Designing a minibinder for ribosomal protein uL6

A histidine near the start of a helix stands out in a site otherwise rich in lysine, arginine and leucine. It belongs to the target, large ribosomal subunit protein uL6 from Anaeromyxobacter sp., and the binder facing it is a helical protein of 94 residues. All structures and outcomes here come from computer prediction, and none is measured.

Target sequence: MSRIGKLPVKIPEKVKVSVDGNLVKVEGPKGKMSFPTNPRVKVAVDKGEVQVTRPDDSPESKGLHGLTRTLVKNALDGVVKGYERGLEINGVGFKAEVKGKEIHFALGFSHPVVFKLPEGVTAEVDAKQTKLTVKGVDKHVLGLTAAKIRALRPPEPYKGKGIKYAEEIIRRKEGKTGAA

Starting binder sequence: ELVDAFERYYERLMELLESDLSEEEIMMVYQYLYVEMQKYFQEKEERLRRAGGSEEEIRQIRAMGRELLELFRDLFIDFMKELEEMKKEEEEEQ

The binder meets the target mainly through its first and third helices. Each variant is made from the working design, the best so far, and is compared with it. Substitutions always refer to the binder.

1. What does M86L do in the third helix? The variant ranks about the same. Methionine lies against the target's His65, Gly66 and Arg69, and leucine keeps His65 and Arg69 as the binder shifts position. Elsewhere, binder Glu85 loses its salt bridge to target Lys73. Either nonpolar side chain seems able to cover this patch, and the working design is unchanged.

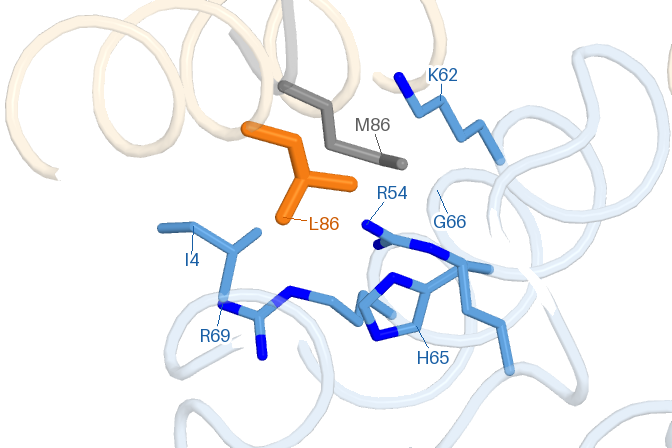
M86L near target His65, Gly66 and Arg69, with the old side chain in gray, the new one in orange and target residues in blue. Each close-up shows one of several predicted models, with close polar atoms joined by dashes; the text counts only contacts that most of the models share.

2. How does R59Q, earlier in the same helix, compare? It leaves the ranking essentially level. Arginine donates a hydrogen bond to the backbone of target Pro155 and touches Glu156, while the shorter glutamine makes no lasting contact with the target. These interactions at the rim apparently count for little, but the substitution offers no advantage and is not kept.

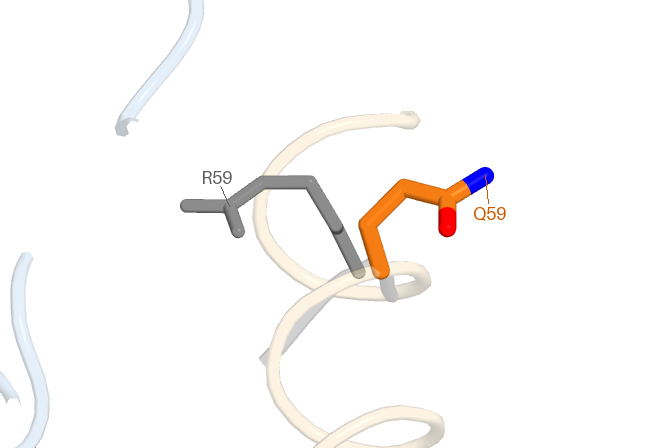
R59Q with the old binder laid onto the new pose and no target residue close enough to be drawn.

3. What follows from L17I in the first helix? This variant ranks higher. Leucine touches only the target's Leu67, whereas isoleucine also reaches Gly63. Glycine leaves an open spot on a helix surface, which a side chain branched close to its backbone may cover well. The binder also gains contacts from Leu75 to target Lys139 and from Asp78 to target Asn74, so the benefit may be spread out. L17I joins the working design.

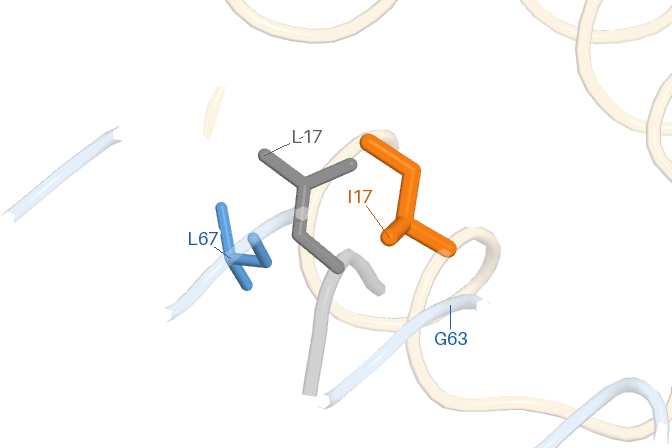
L17I beside target Gly63 and Leu67.

4. What happens with L71N in the middle of the third helix? It ranks far lower, and the binder can no longer be placed on the target with confidence. Leucine rests against the target's Gly143 and Leu144. Asparagine is polar and less favorable in a helix, so it probably takes away a central hydrophobic contact while offering an amide that this surface cannot satisfy. Leucine stays.

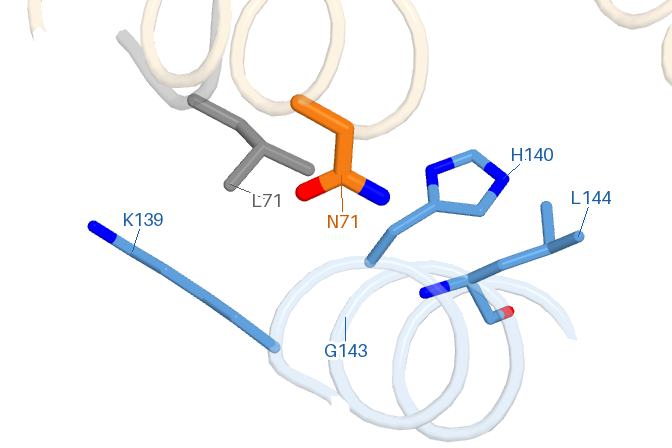
L71N among target Lys139, His140, Gly143 and Leu144.

5. How does E7L fare near the start of the first helix? It is expected to hurt badly, and the prediction settles on no reliable arrangement of the complex. Glutamate hydrogen-bonds to the target's His140 and touches Leu144. Leucine might suit the nonpolar neighbor, but it cannot bond to the histidine ring, which is a likely reason for the drop. Glutamate is retained.

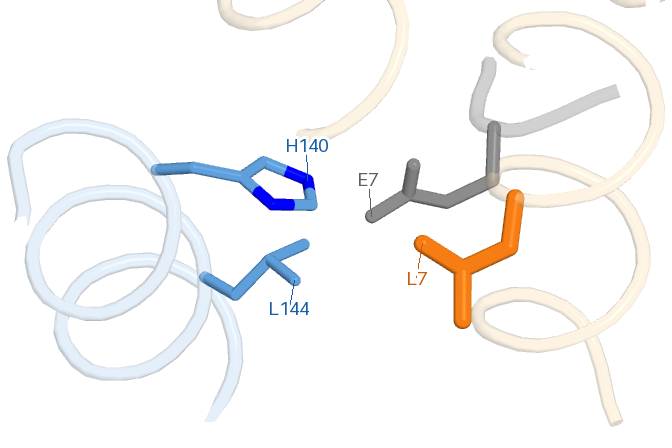
E7L next to target His140 and Leu144.

6. Does E90D, toward the end of the third helix, make a difference? The ranking hardly moves. Aspartate is a carbon shorter than glutamate but forms the same salt bridge with target Arg54, whose long, flexible side chain can presumably meet either acid. The working design keeps glutamate.

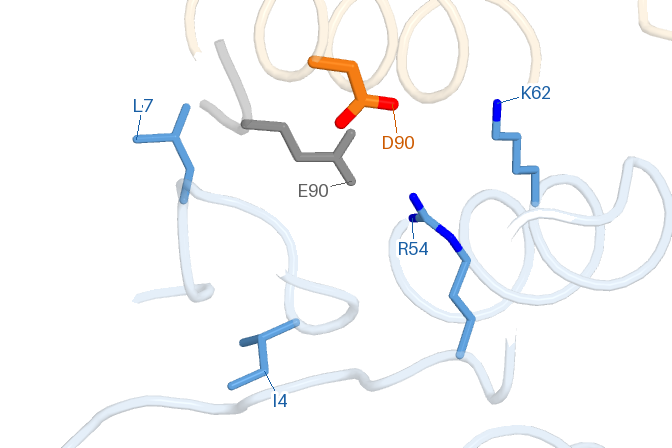
E90D with target Arg54, Lys62, Ile4 and Leu7.

7. What is the effect of F79V in the third helix? It is expected to help. Phenylalanine lies over the target's Gly66 and Leu67, while valine sits against Leu67 and Thr70. A compact nonpolar group may fit this helix face more comfortably than a broad ring. Binder Ile17 loses its contact with target Leu67 and binder Arg59 regains target Glu156, suggesting a small resettling. F79V is carried forward.

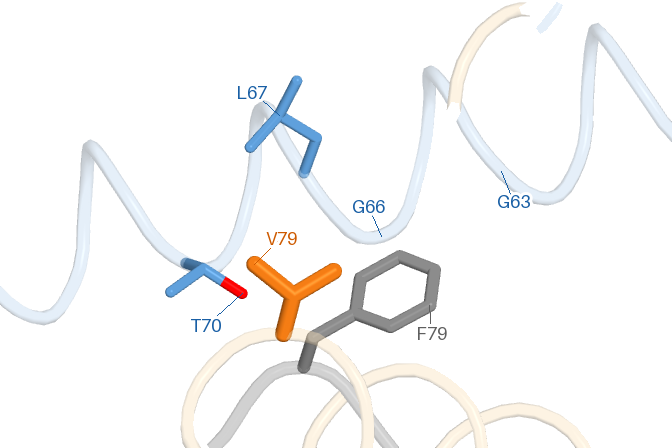
F79V facing target Gly63, Gly66, Leu67 and Thr70.

8. Where does E18M, in the first helix, leave the design? It ranks lower. The glutamate residue hydrogen-bonds to target Asn38 and lies along target Leu64 and Leu67. Methionine keeps only the Leu64 contact. The position seems to straddle polar and nonpolar surface, which would suit a residue with both a carbon stem and a polar tip. The variant is set aside.

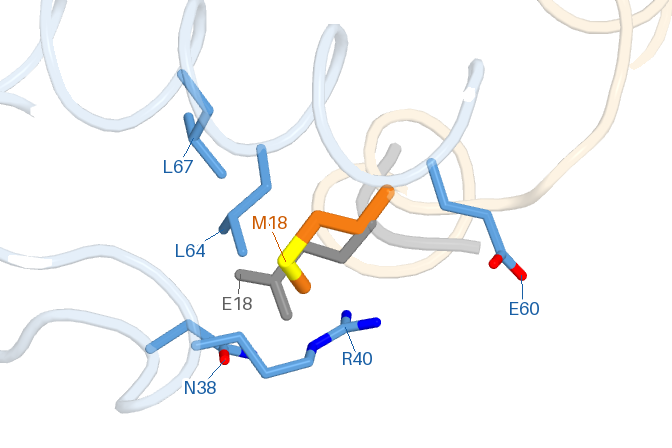
E18M near target Asn38, Leu64 and Leu67.

9. What about E7V in the first helix? This variant ranks far lower, with no trustworthy placement of the binder. Valine gives up the hydrogen bond to target His140, just as leucine does. Since nonpolar side chains of different sizes both fare poorly, the missing polar partner is a more plausible cause than bulk. Glu7 remains in the binder.

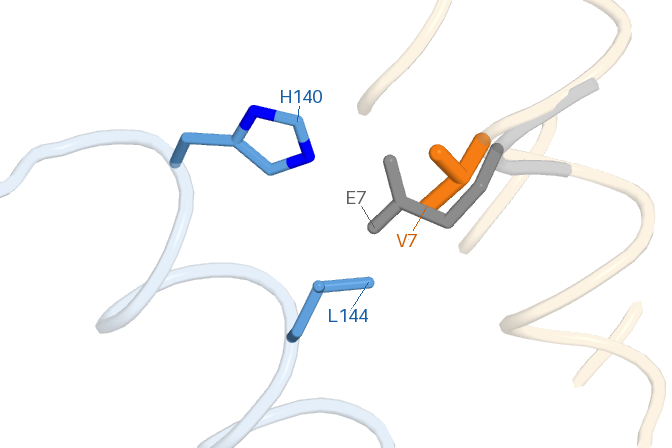
E7V laid onto the earlier design's pose, with target His140 and Leu144.

10. What do D20G, in the loop after the first helix, and E90D do together? The pair ranks higher. Binder Asp20 sits against target Glu60, bringing negative charges together, while glycine only grazes Pro59 and Glu60. At position 90, the salt bridge to target Arg54 gives way to a faint contact with Arg54 and Lys62. E90D alone made little difference in an earlier design, which hints that relief at the loop matters more, though D20G is not tested alone. Both are adopted.

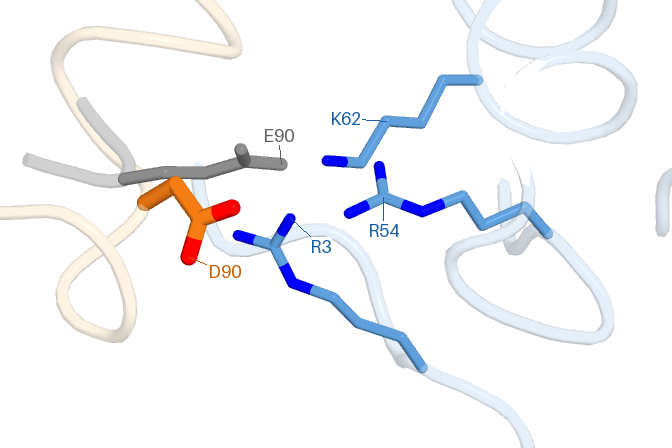
E90D, from the variant that also carries D20G, near target Arg3, Arg54 and Lys62.

11. How do M64L and M86L perform as a pair in the third helix? Together they are expected to help. The binder's new Leu64 touches the same target residues as methionine did: Ala147, Lys148 and Ala151. Its Leu86 keeps target His65 and Arg69 and trades Gly66 for Leu7. Leucine is less flexible than methionine and may cost less to fix in place, but the contacts do not clearly explain the gain. Although M86L was neutral earlier, M64L is never isolated. Both enter the working design.

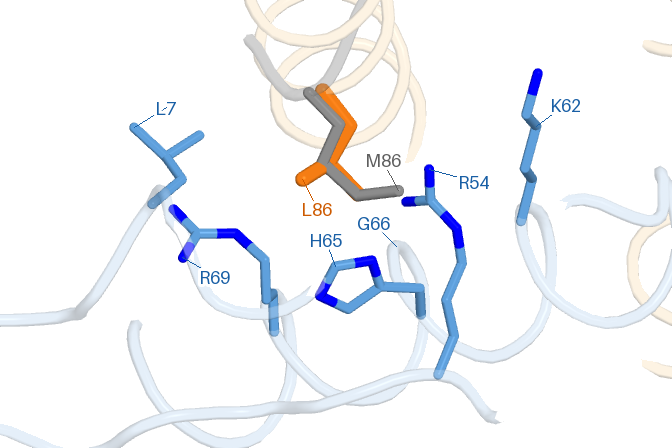
M86L, from the variant that also carries M64L, with target Leu7, His65, Gly66 and Arg69.

12. What comes of combining A63P and E85K in the third helix? The variant ranks lower. Alanine nestles against target Ala151 and Pro154, whereas proline, which tends to bend helices, just brushes Arg150. Lysine replaces glutamate's salt bridges to target Arg69 and Lys73 with a close approach of positive charges. Binder Glu67 also loses its salt bridge to target Arg150. Either substitution could be responsible, and neither is kept.

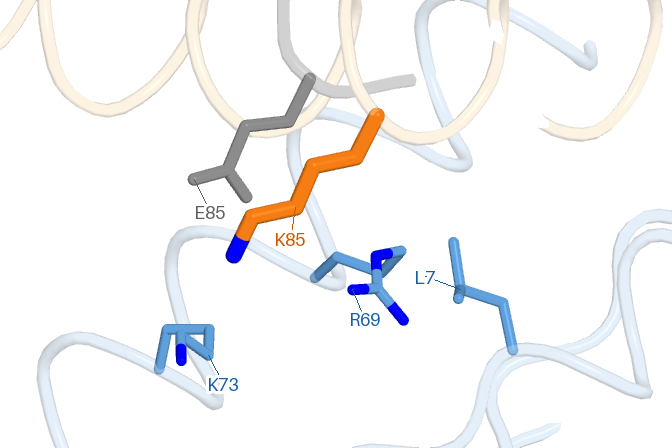
E85K, from the variant that also carries A63P, facing target Leu7, Arg69 and Lys73.

13. How is F6Y received in the first helix? It is expected to hurt. Phenylalanine touches the target's His140 and Leu144. Tyrosine adds a hydrogen bond to His140 but leaves Leu144, and binder Glu7 loses its own bond to the histidine. The hydroxyl may displace a more useful partner, and binder Leu64 and Leu75 shed contacts too. Phenylalanine stays.

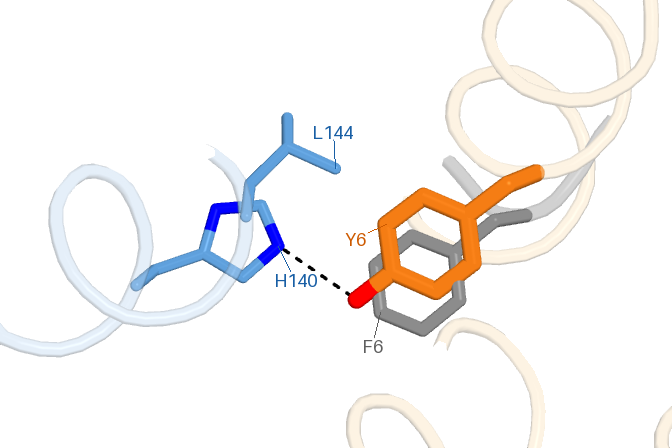
F6Y beside target His140 and Leu144.

14. Where do V79Q and E89N, both in the third helix, place the design? They place it lower in the ranking. Glutamine keeps valine's contacts with target Leu67 and Thr70 and adds a hydrogen bond to Thr70. Asparagine at 89 still touches target Leu7 but no longer Lys6, and binder Glu93 loses its salt bridge to that lysine. A polar group beside the target's leucine, the lost charge pairing, or both may outweigh the new bond. The pair is dropped.

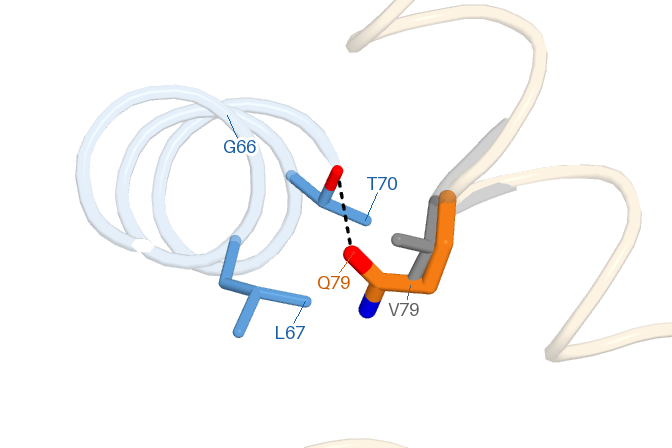
V79Q, from the variant that also carries E89N, with target Gly66, Leu67 and Thr70.

15. What does G20Q do in the loop? It ranks far lower. Glycine skims target Pro59 and Glu60, while glutamine presses against Glu60. Glutamine is uncharged, so repulsion cannot be the whole story at this position. The loop may need the space or backbone freedom that glycine gives, although the contacts alone do not account for so large a fall. Glycine is retained.

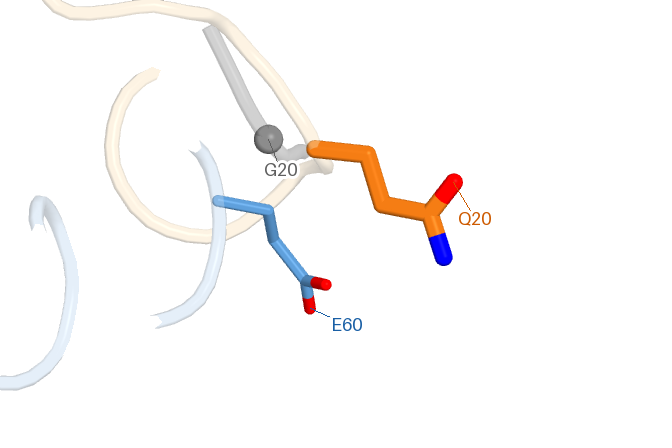
G20Q near target Glu60, with the old binder laid onto the new pose.

16. What results from E67D in the third helix? The variant ranks higher. Aspartate preserves glutamate's contacts with target Ala147 and Tyr165, including the hydrogen bond to Tyr165, and its salt bridge to Arg150. The shorter acid may draw the helix closer, since the backbone of binder Ala63 now also bonds to Arg150. Binder Glu85 loses its salt bridge to target Lys73, but on balance E67D is taken up.

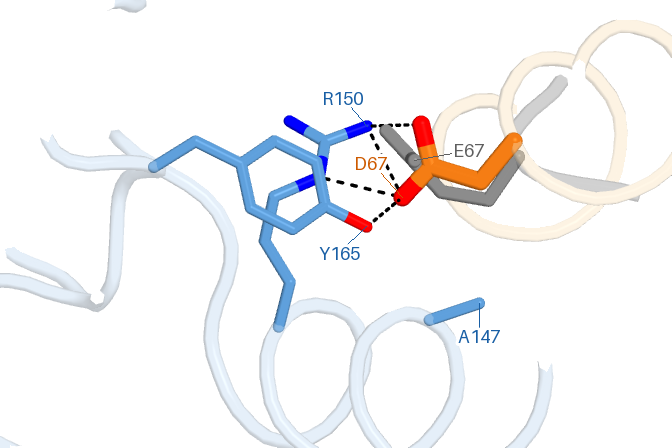
E67D with target Ala147, Arg150 and Tyr165.

17. And how does D67W compare at that position? It is expected to hurt considerably. Tryptophan touches the target's Ala147, Arg150, Tyr165 and Glu168, but the salt bridge to Arg150 and the hydrogen bond to Tyr165 vanish, as does the backbone bond from binder Ala63. Broader contact apparently cannot replace a well-placed acid here, so aspartate stays.

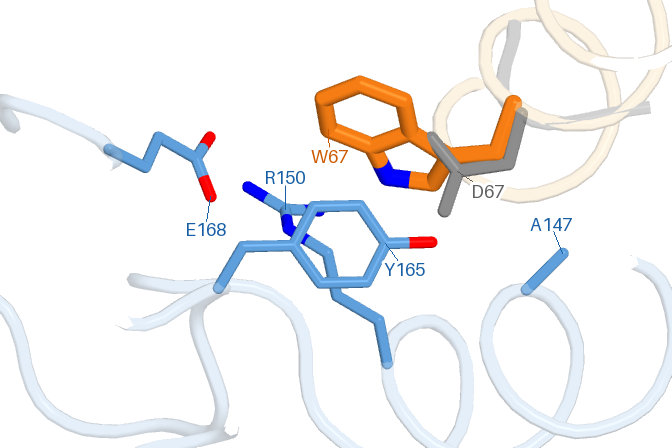
D67W among target Ala147, Arg150, Tyr165 and Glu168.

The best design overall is the one from variant 16, carrying L17I, D20G, M64L, E67D, F79V, M86L and E90D. It ranks far higher than the starting binder, and its interface is predicted with confidence.

Final binder sequence: ELVDAFERYYERLMELIESGLSEEEIMMVYQYLYVEMQKYFQEKEERLRRAGGSEEEIRQIRALGRDLLELFRDLFIDVMKELEELKKEDEEEQ

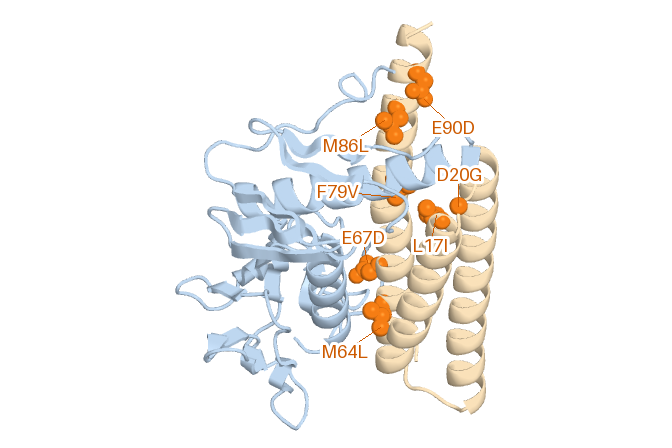
The whole final complex, with the target in pale blue, the binder in pale orange and side chains that differ from the start as orange spheres.

The predictions favor a binder that pairs hydrophobic contact with precisely placed acids. Around the target's His140, Gly143 and Leu144, they favor the binder's Glu7 as a hydrogen-bond partner, with Phe6 and Leu71 supplying nonpolar surface. The target's Arg150 and Tyr165 are best met by a short acid, binder Asp67, with binder Ala63 and Leu64 fitting nearby. Around the target's Leu67, the preferred binder residues are the branched Ile17 and Val79, along with the polar Glu18. Glycine does best at binder position 20, opposite target Glu60. Acids late in the third helix complement the target's Lys6, Arg54, Arg69 and Lys73, while binder positions 59, 86 and 90 tolerate the changes tried singly.

The predictions argue most strongly against nonpolar residues at binder position 7, asparagine at 71, glutamine at 20 and tryptophan at 67. Tyrosine at 6 and methionine at 18 are also disfavored. Proline within the third helix, positive charge facing target Arg69 and Lys73, and amides at 79 and 89 deserve caution, though each is seen only alongside another substitution.